Researcher: Which surface does this minibinder cover on the target, a PLD-like domain-containing protein from Actinomycetes?

The target sequence: MTMWRRMIRSNPRAGVRINDVLSAALVSELLDPSPHLWLVSPWVSDIVVLDNRDERLLGVLDETHARETRLSEVLARLVTAGSALHVAVRPDEHNHQFVNGLHRLVGGGSFDLYEGPDLHEKTLCGHDWLITGSMNFTWRGLEMNDEAVTYAVDPAAAAQARLDLEHRWSA

The starting binder: RRSDRLALELMRMAFFRLFLRLGDSPYDKDSPDYKEKPYKIKEVFKDKADEGVREEFDRLFDEYVD

Modelled complex:
């Protein structure tokens, strides 16, 4: 077996939320950071992605006091661990709040920002896994019914996605 | 029950990713990375896991070890 793929349809009323998908992928990523990580979305907010109640994440986050960990905080930790972070969003004030906060957390680490007004893709992609689908990484996206998200552990698919993103956004 | 089954599948997928990466490195059963990382994933999801999920995770871990 060399790959695993699962499509999840969100249904917050039935307790099926996309946060669990993000949590699983990002915990695994924090334990074994990718050399390059891509976050691509027309709209992005600094959503809560990990719940650190009862300090279950101590060995993962190397952090003892945060009860909730936001997307920007996870990304910054990955850059500190050696990942090169690539973020592509639309050039809009909504996204600037997330990007500015992320930039402050990352400091001098490897972080490339790309902006495209016609961006429609929604992808979070590492070395051997990716999350794709119809959902933006925003508060609204996490609370919508019938958003479809695919989580794949698939080194070949992730590599192809990174090559496509590099071609599209990197000079 | 539906959320528990989703949590189980997500745990298995996260574990599977680490399993694939360990298959690419020098094999050392006593390495902390070999033993520790899969259990950290289990700890993150323990509130969503029942006995069946934990047994399946342990079975996958034992299969990974030899």
């Amino acid at each position: 077996m060399t790959m695993w793929r699962r499509m999840i349809r969100s249904n917050p009323r039935a307790g099926v939320r996309i946060n669990d998908v993000l949590s699983a992928a990002l915990v695994s990523e924090l334990l074994d950071p990718s050399p390059h990580l891509w976050l691509v979305s027309p709209w992005v907010s600094d959503i809560v992605v990990l719940d650190n109640r009862d300090e279950r994440l101590l060995g993962v986050l190397d952090e003892t006091h945060a009860r909730e960990t936001r997307l920007s905080e996870v990304l910054a930790r990955l850059v500190t661990a050696g990942s090169a972070l690539h973020v592509a969003v639309r050039p809009d004030e909504h996204n600037h709040q997330f990007v500015n906060g992320l930039h402050r957390l990352v400091g001098g680490g490897s972080f490339d920002l790309y902006e495209g007004p016609d961006l429609h893709e929604k992808t979070l992609c590492g070395h051997d896994w990716l999350i794709t689908g119809s959902m933006n990484f925003t508060w609204r996206g996490l609370e919508m019914n019938d958003e479809a998200v695919t989580y794949a552990v698939d080194p070949a698919a992730a590599a192809q996605a990174r090559l496509d993103l590099e071609h599209r956004w990197s000079a | 029950r539906r959320s528990d089954r989703l949590a189980l599948e997500l745990m298995r997928m996260a574990f599977f990713r680490l399993f694939l990466r360990l298959g690419d490195s020098p094999y050392d059963k006593d390495s902390p990375d070999y033993k520790e990382k899969p259990y950290k994933i289990k700890e993150v999801f323990k509130d969503k896991a029942d006995e069946g999920v934990r047994e399946e995770f342990d079975r996958l871990f034992d299969e990974y070890v030899d």

Modeller: Its first helix lies across the target's strands around Trp4 and Val153, reaching acidic Asp32 and Asp128. Its second covers a greasy patch around target Val27, Leu31 and Leu57. All structures and binding changes here are computed predictions, not observations.

Researcher: With that binder as the baseline, does Leu10Phe with Arg12Val impair binding?

Modeller: No, predicted binding is left intact. In the first helix, Phe10 keeps leucine's contacts with target Asp20 and Val21 and adds Ile8, while Val12 still meets target Trp4. Nearby contacts come and go without net benefit, so the baseline stays.

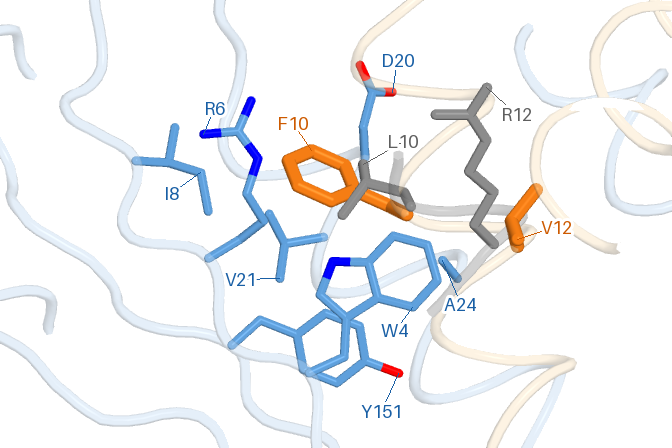
Leu10Phe and Arg12Val near target Trp4, Ile8, Asp20 and Val21, with old side chains gray, new ones orange and target residues blue. Dashes in these pictures mark polar contacts in a single prediction; a bond that most other predictions lack is treated as absent in the text.

Researcher: Suppose Leu6Phe and Phe45Lys were present. Would this be a poorer binder?

Modeller: Yes, a poorer one is predicted. Leu6 rests against target Ile8, and second-helix Phe45 against target Ala24. Added bulk or a charge could upset these nonpolar contacts, but the variant cannot be placed reliably. Both are dropped.

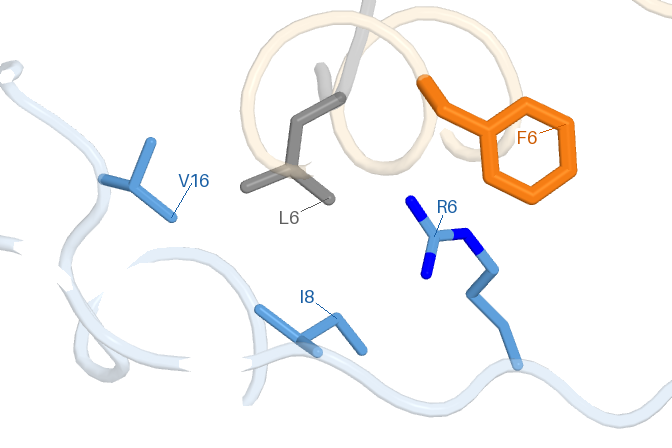
Leu6Phe laid onto the earlier pose, near target Arg6, Ile8 and Val16.

Researcher: What do Ser31His and Lys40Val do to affinity?

Modeller: They lower predicted affinity. Ser31, in a loop, has no lasting contact, whereas Lys40 lies against target Leu31 and Val60. Valine may be too short and is less comfortable in a helix, though the new pose is uncertain.

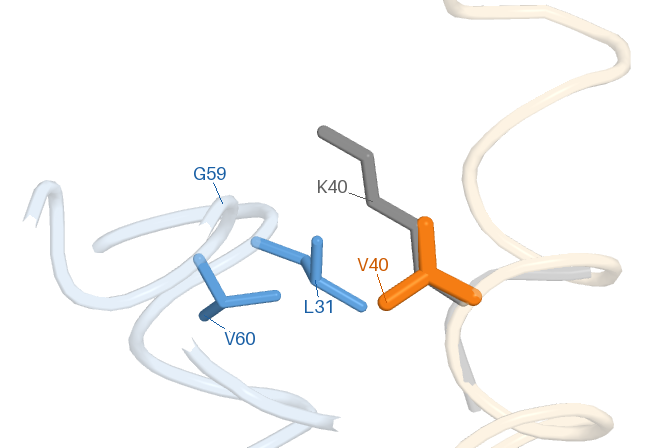
Lys40Val near target Leu31 and Val60.

Researcher: Do Ala14Val and Arg17Tyr sacrifice binding strength?

Modeller: Yes, predicted strength falls, and no dependable pose emerges. Ala14 only grazes the target. Arg17 hydrogen-bonds to target Ser28 and the Asp32 backbone, and forms salt bridges with Glu29 and Asp128. Uncharged tyrosine cannot reproduce that network, making it the likelier cause.

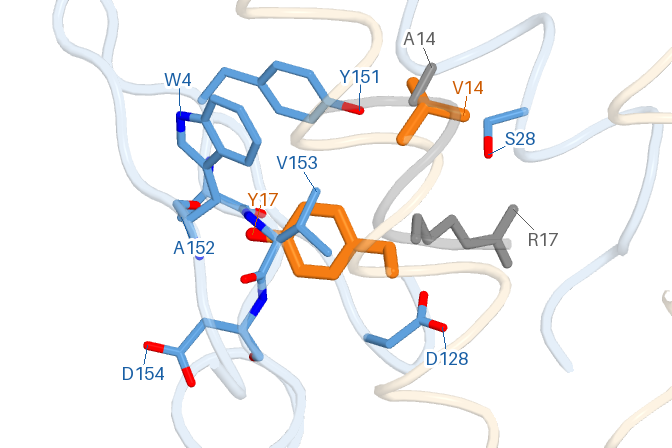
Arg17Tyr and Ala14Val laid onto the earlier pose, near target Ser28, Asp128 and Tyr151.

Researcher: After Phe16Val and Leu20Lys, does binding go down?

Modeller: Yes, it is predicted to go down. Phe16 spreads over target Met1 through Trp4 and Val153, and Leu20 touches target Pro155. Valine probably covers too little, but the placement is unreliable and the two effects cannot be separated.

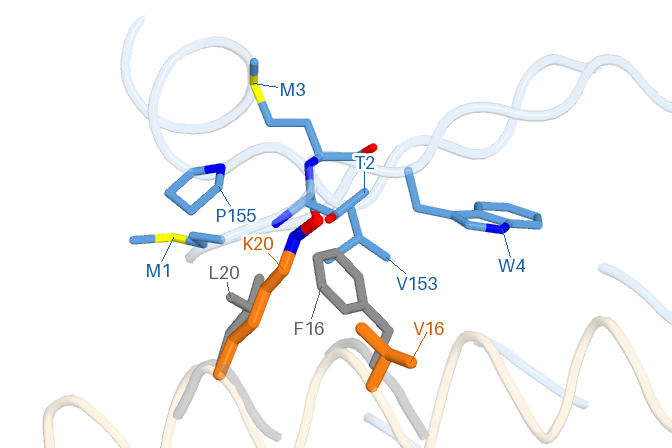
Phe16Val and Leu20Lys near target Trp4, Val153 and Pro155.

Researcher: Does binding get worse or better with Glu9Gln and Leu20Trp?

Modeller: Worse, the model suggests, without settling on a pose. Glutamine lacks the charge behind Glu9's salt bridge to target Arg6, and tryptophan may be too broad beside target Pro155. Either could be responsible.

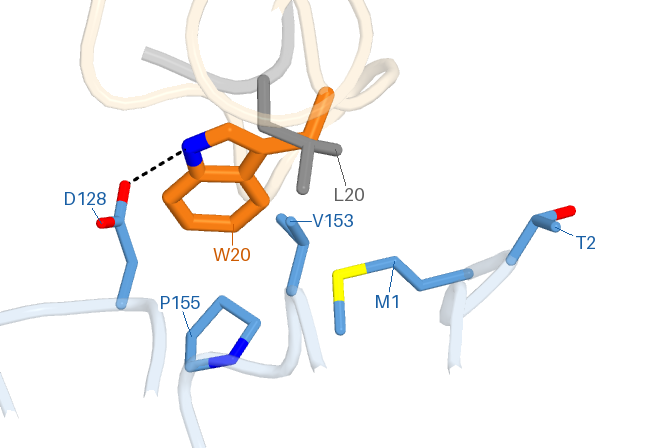
Leu20Trp near target Val153 and Pro155.

Researcher: Does Met13Phe impair binding?

Modeller: Yes, predicted binding is impaired. Met13 nestles against target Trp4, Arg5, Arg6 and Tyr151. The variant's pose is doubtful, but a rigid ring plausibly fits poorly where methionine can bend.

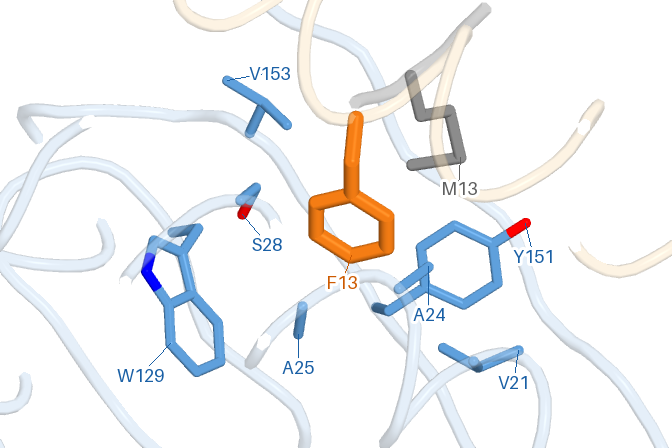
Met13Phe near target Trp129, Tyr151 and Val153.

Researcher: Would Glu43Ser make this a poorer binder?

Modeller: Yes, a poorer one in the model, with no reliable placement. Glu43 only brushes target Arg56, so contacts explain little. Serine might weaken the second helix or forfeit a loose charge attraction. The starting design remains the baseline.

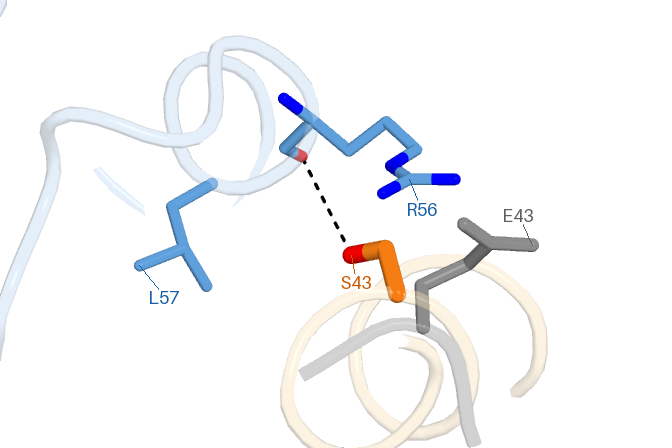
Glu43Ser near target Arg56 and Leu57.

Researcher: What do Ser3Arg and Val44Phe do to affinity?

Modeller: They raise predicted affinity. Phe44 keeps valine's contacts with target Val27 and Leu57 and extends to Ser23, perhaps filling the greasy patch more fully. Arg3 skims target Gly15, as serine does, and also Val16. Neither is isolated, and both enter the baseline.

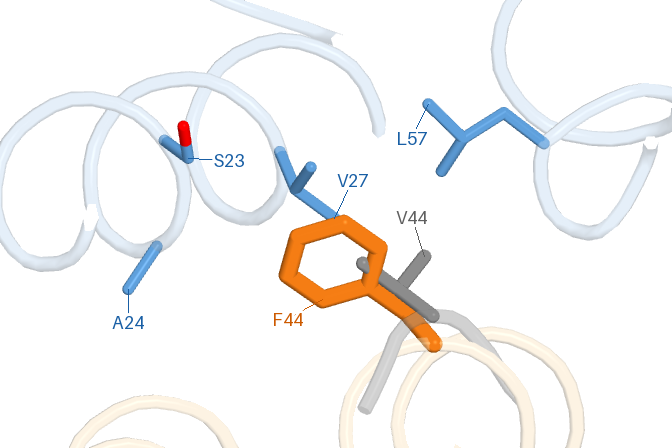
Val44Phe near target Ser23, Val27 and Leu57.

Researcher: Do Phe16Asn and Phe44Ser sacrifice binding strength?

Modeller: Yes, predicted strength drops sharply, and the pose becomes uncertain. Small polar side chains replace the rings against target Trp4 and Val153 and against Val27 and Leu57, presumably stripping nonpolar cover from both helices at once.

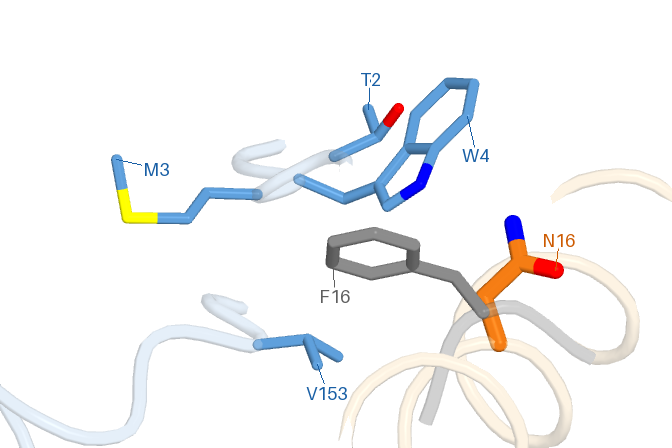
Phe16Asn near target Met3, Trp4 and Val153.

Researcher: After Met13Tyr and Phe45Tyr, does binding go down?

Modeller: Yes, far down in the prediction, with no trustworthy pose. Met13 sits among target Trp4, Arg6, Tyr151 and Val153, where a ring again seems unwelcome. Tyr45 could also put a hydroxyl against target Ala24 with no partner.

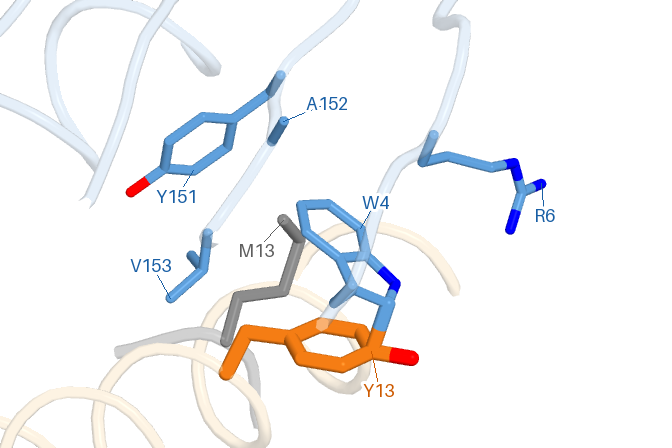
Met13Tyr near target Trp4, Arg6 and Tyr151.

Researcher: Is binding worse or better with Arg3Glu and Ala14Val?

Modeller: Most likely worse, says the model, which cannot place the variant firmly. Arg3 only skims target Gly15 and Val16, and Ala14 target Ser28, so contacts give no clear explanation. Both Val14 variants fare worse, but each carries another mutation.

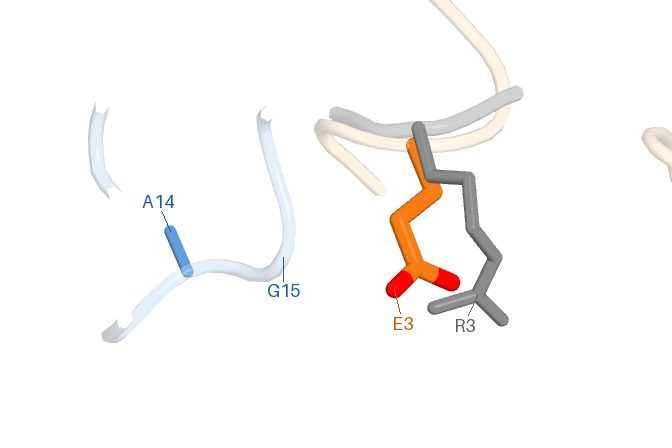
Arg3Glu near target Ala14 and Gly15.

Researcher: Does Leu20Arg impair binding?

Modeller: No, it improves predicted binding and joins the baseline. Both side chains touch target Pro155, so contacts do not explain the gain. Arginine may keep that packing while offering charge near target Asp128, though no new salt bridge appears.

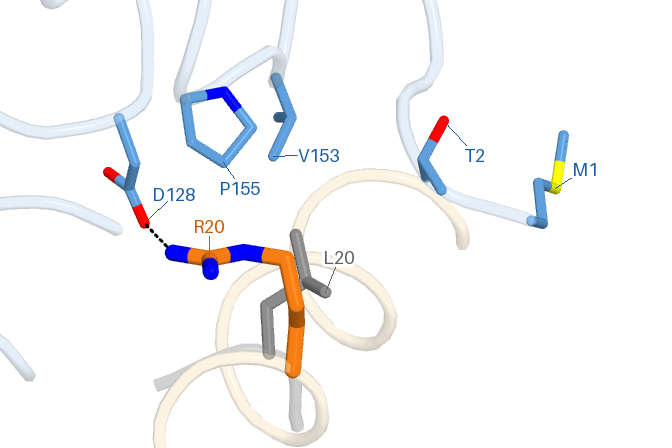
Leu20Arg near target Asp128, Val153 and Pro155.

Researcher: Suppose Arg20Asn and Ile41Leu were present. Would this be a poorer binder?

Modeller: Yes, a much poorer one is predicted. Asn20 loses hold of target Pro155, while second-helix Leu41 still meets target Leu31 as isoleucine does. That suggests position 20 needs reach, although leucine's different shape could contribute.

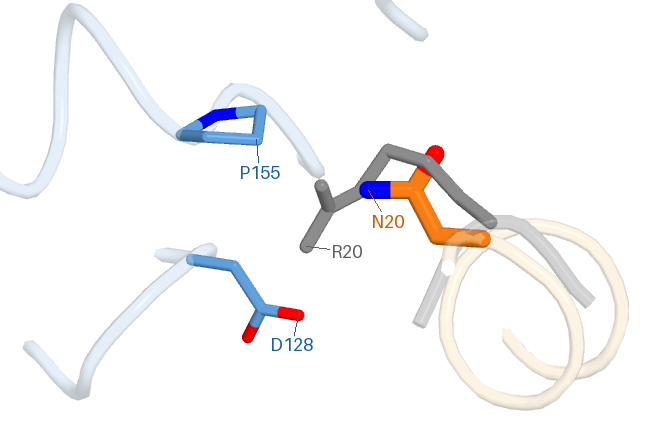
Arg20Asn near target Asp128 and Pro155.

Researcher: What do Phe16Met and Arg21Lys do to affinity?

Modeller: They lower predicted affinity greatly. Met16 keeps only target Trp4 from phenylalanine's broad footprint. Lys21 retains arginine's salt bridge to target Asp32 but loses the one to Asp128. The binder shifts, parting Glu9 from target Arg6 and Arg20 from target Pro155. Even conservative swaps can apparently unseat this helix.

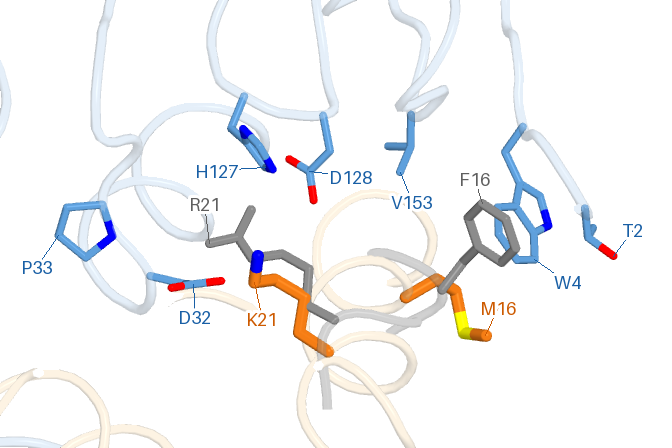
Phe16Met and Arg21Lys near target Trp4, Asp32, Asp128 and Val153.

Researcher: Do Arg2Lys and Asp47Ala sacrifice binding strength?

Modeller: No, predicted strength improves, and both join the baseline. Arg2 only grazes target Val16, whereas Lys2 settles against target Ala14. Asp47 has no stable contact in the preceding baseline, while Ala47 touches target Asp54, possibly because charge repulsion is gone. The gain comes even though binder Arg21 loses target Asp128.

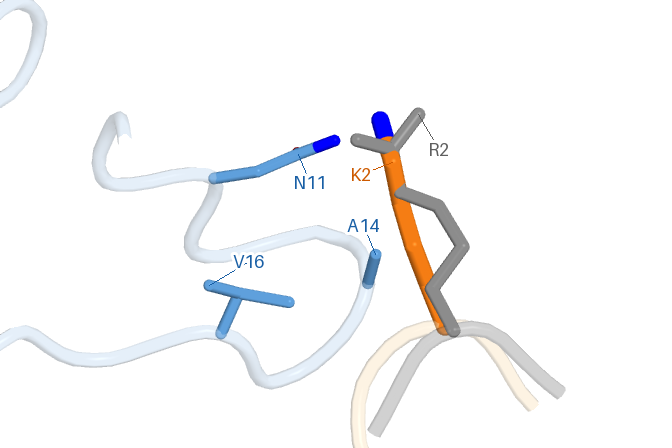
Arg2Lys near target Asn11, Ala14 and Val16.

Researcher: After Arg3Lys and Lys40Pro, does binding go down?

Modeller: Yes, steeply in the prediction, leaving the pose unresolved. Arg3 rests on target Gly15 and Lys40 on target Leu31. Proline lacks the backbone hydrogen a helix needs and probably distorts the second helix, though Lys3 may share the cost.

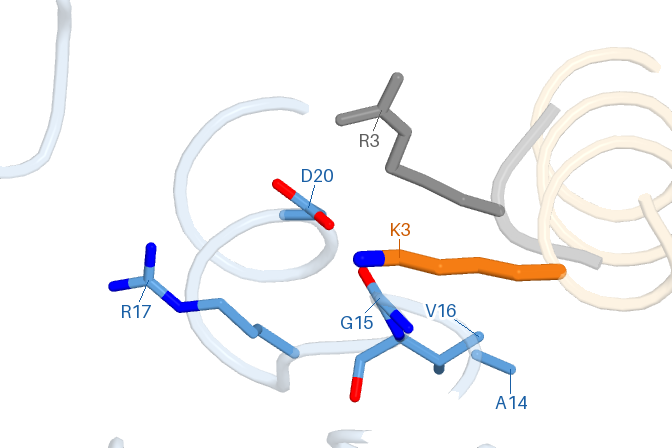
Arg3Lys laid onto the earlier pose, near target Ala14, Gly15 and Val16.

Researcher: Which design is best overall?

Modeller: The baseline carrying Arg2Lys, Ser3Arg, Leu20Arg, Val44Phe and Asp47Ala. It is predicted to bind far better than the start, with a confidently modelled interface.

Its sequence: RKRDRLALELMRMAFFRLFRRLGDSPYDKDSPDYKEKPYKIKEFFKAKADEGVREEFDRLFDEYVD

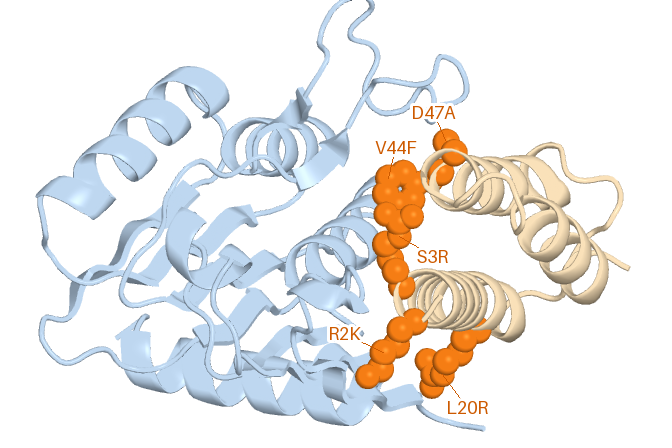
The final complex, with the target pale blue, the binder pale orange and side chains that differ from the start as orange spheres.

Researcher: What does this target want from a binder?

Modeller: On the first helix, the predictions favor flexible Met13 against target Trp4 and Tyr151, aromatic Phe16 over the target's first residues and Val153, and long Arg20 beside target Pro155. They also favor matched charges: binder Glu9 with target Arg6, binder Arg17 with target Glu29 and Asp128, and binder Arg21 with target Asp32.

On the second helix, they favor Phe44 and Phe45 over target Ala24, Val27 and Leu57, Lys40 and Ile41 against target Leu31, Glu43 beside target Arg56, and neutral Ala47 by target Asp54.

They disfavor rings at binder position 13, smaller side chains at 16, serine at 43 or 44, losing arginine at 17 or 21, and proline within the helix. Only the preferences at 13, 20 and 43 rest on single mutations, so the others are more tentative.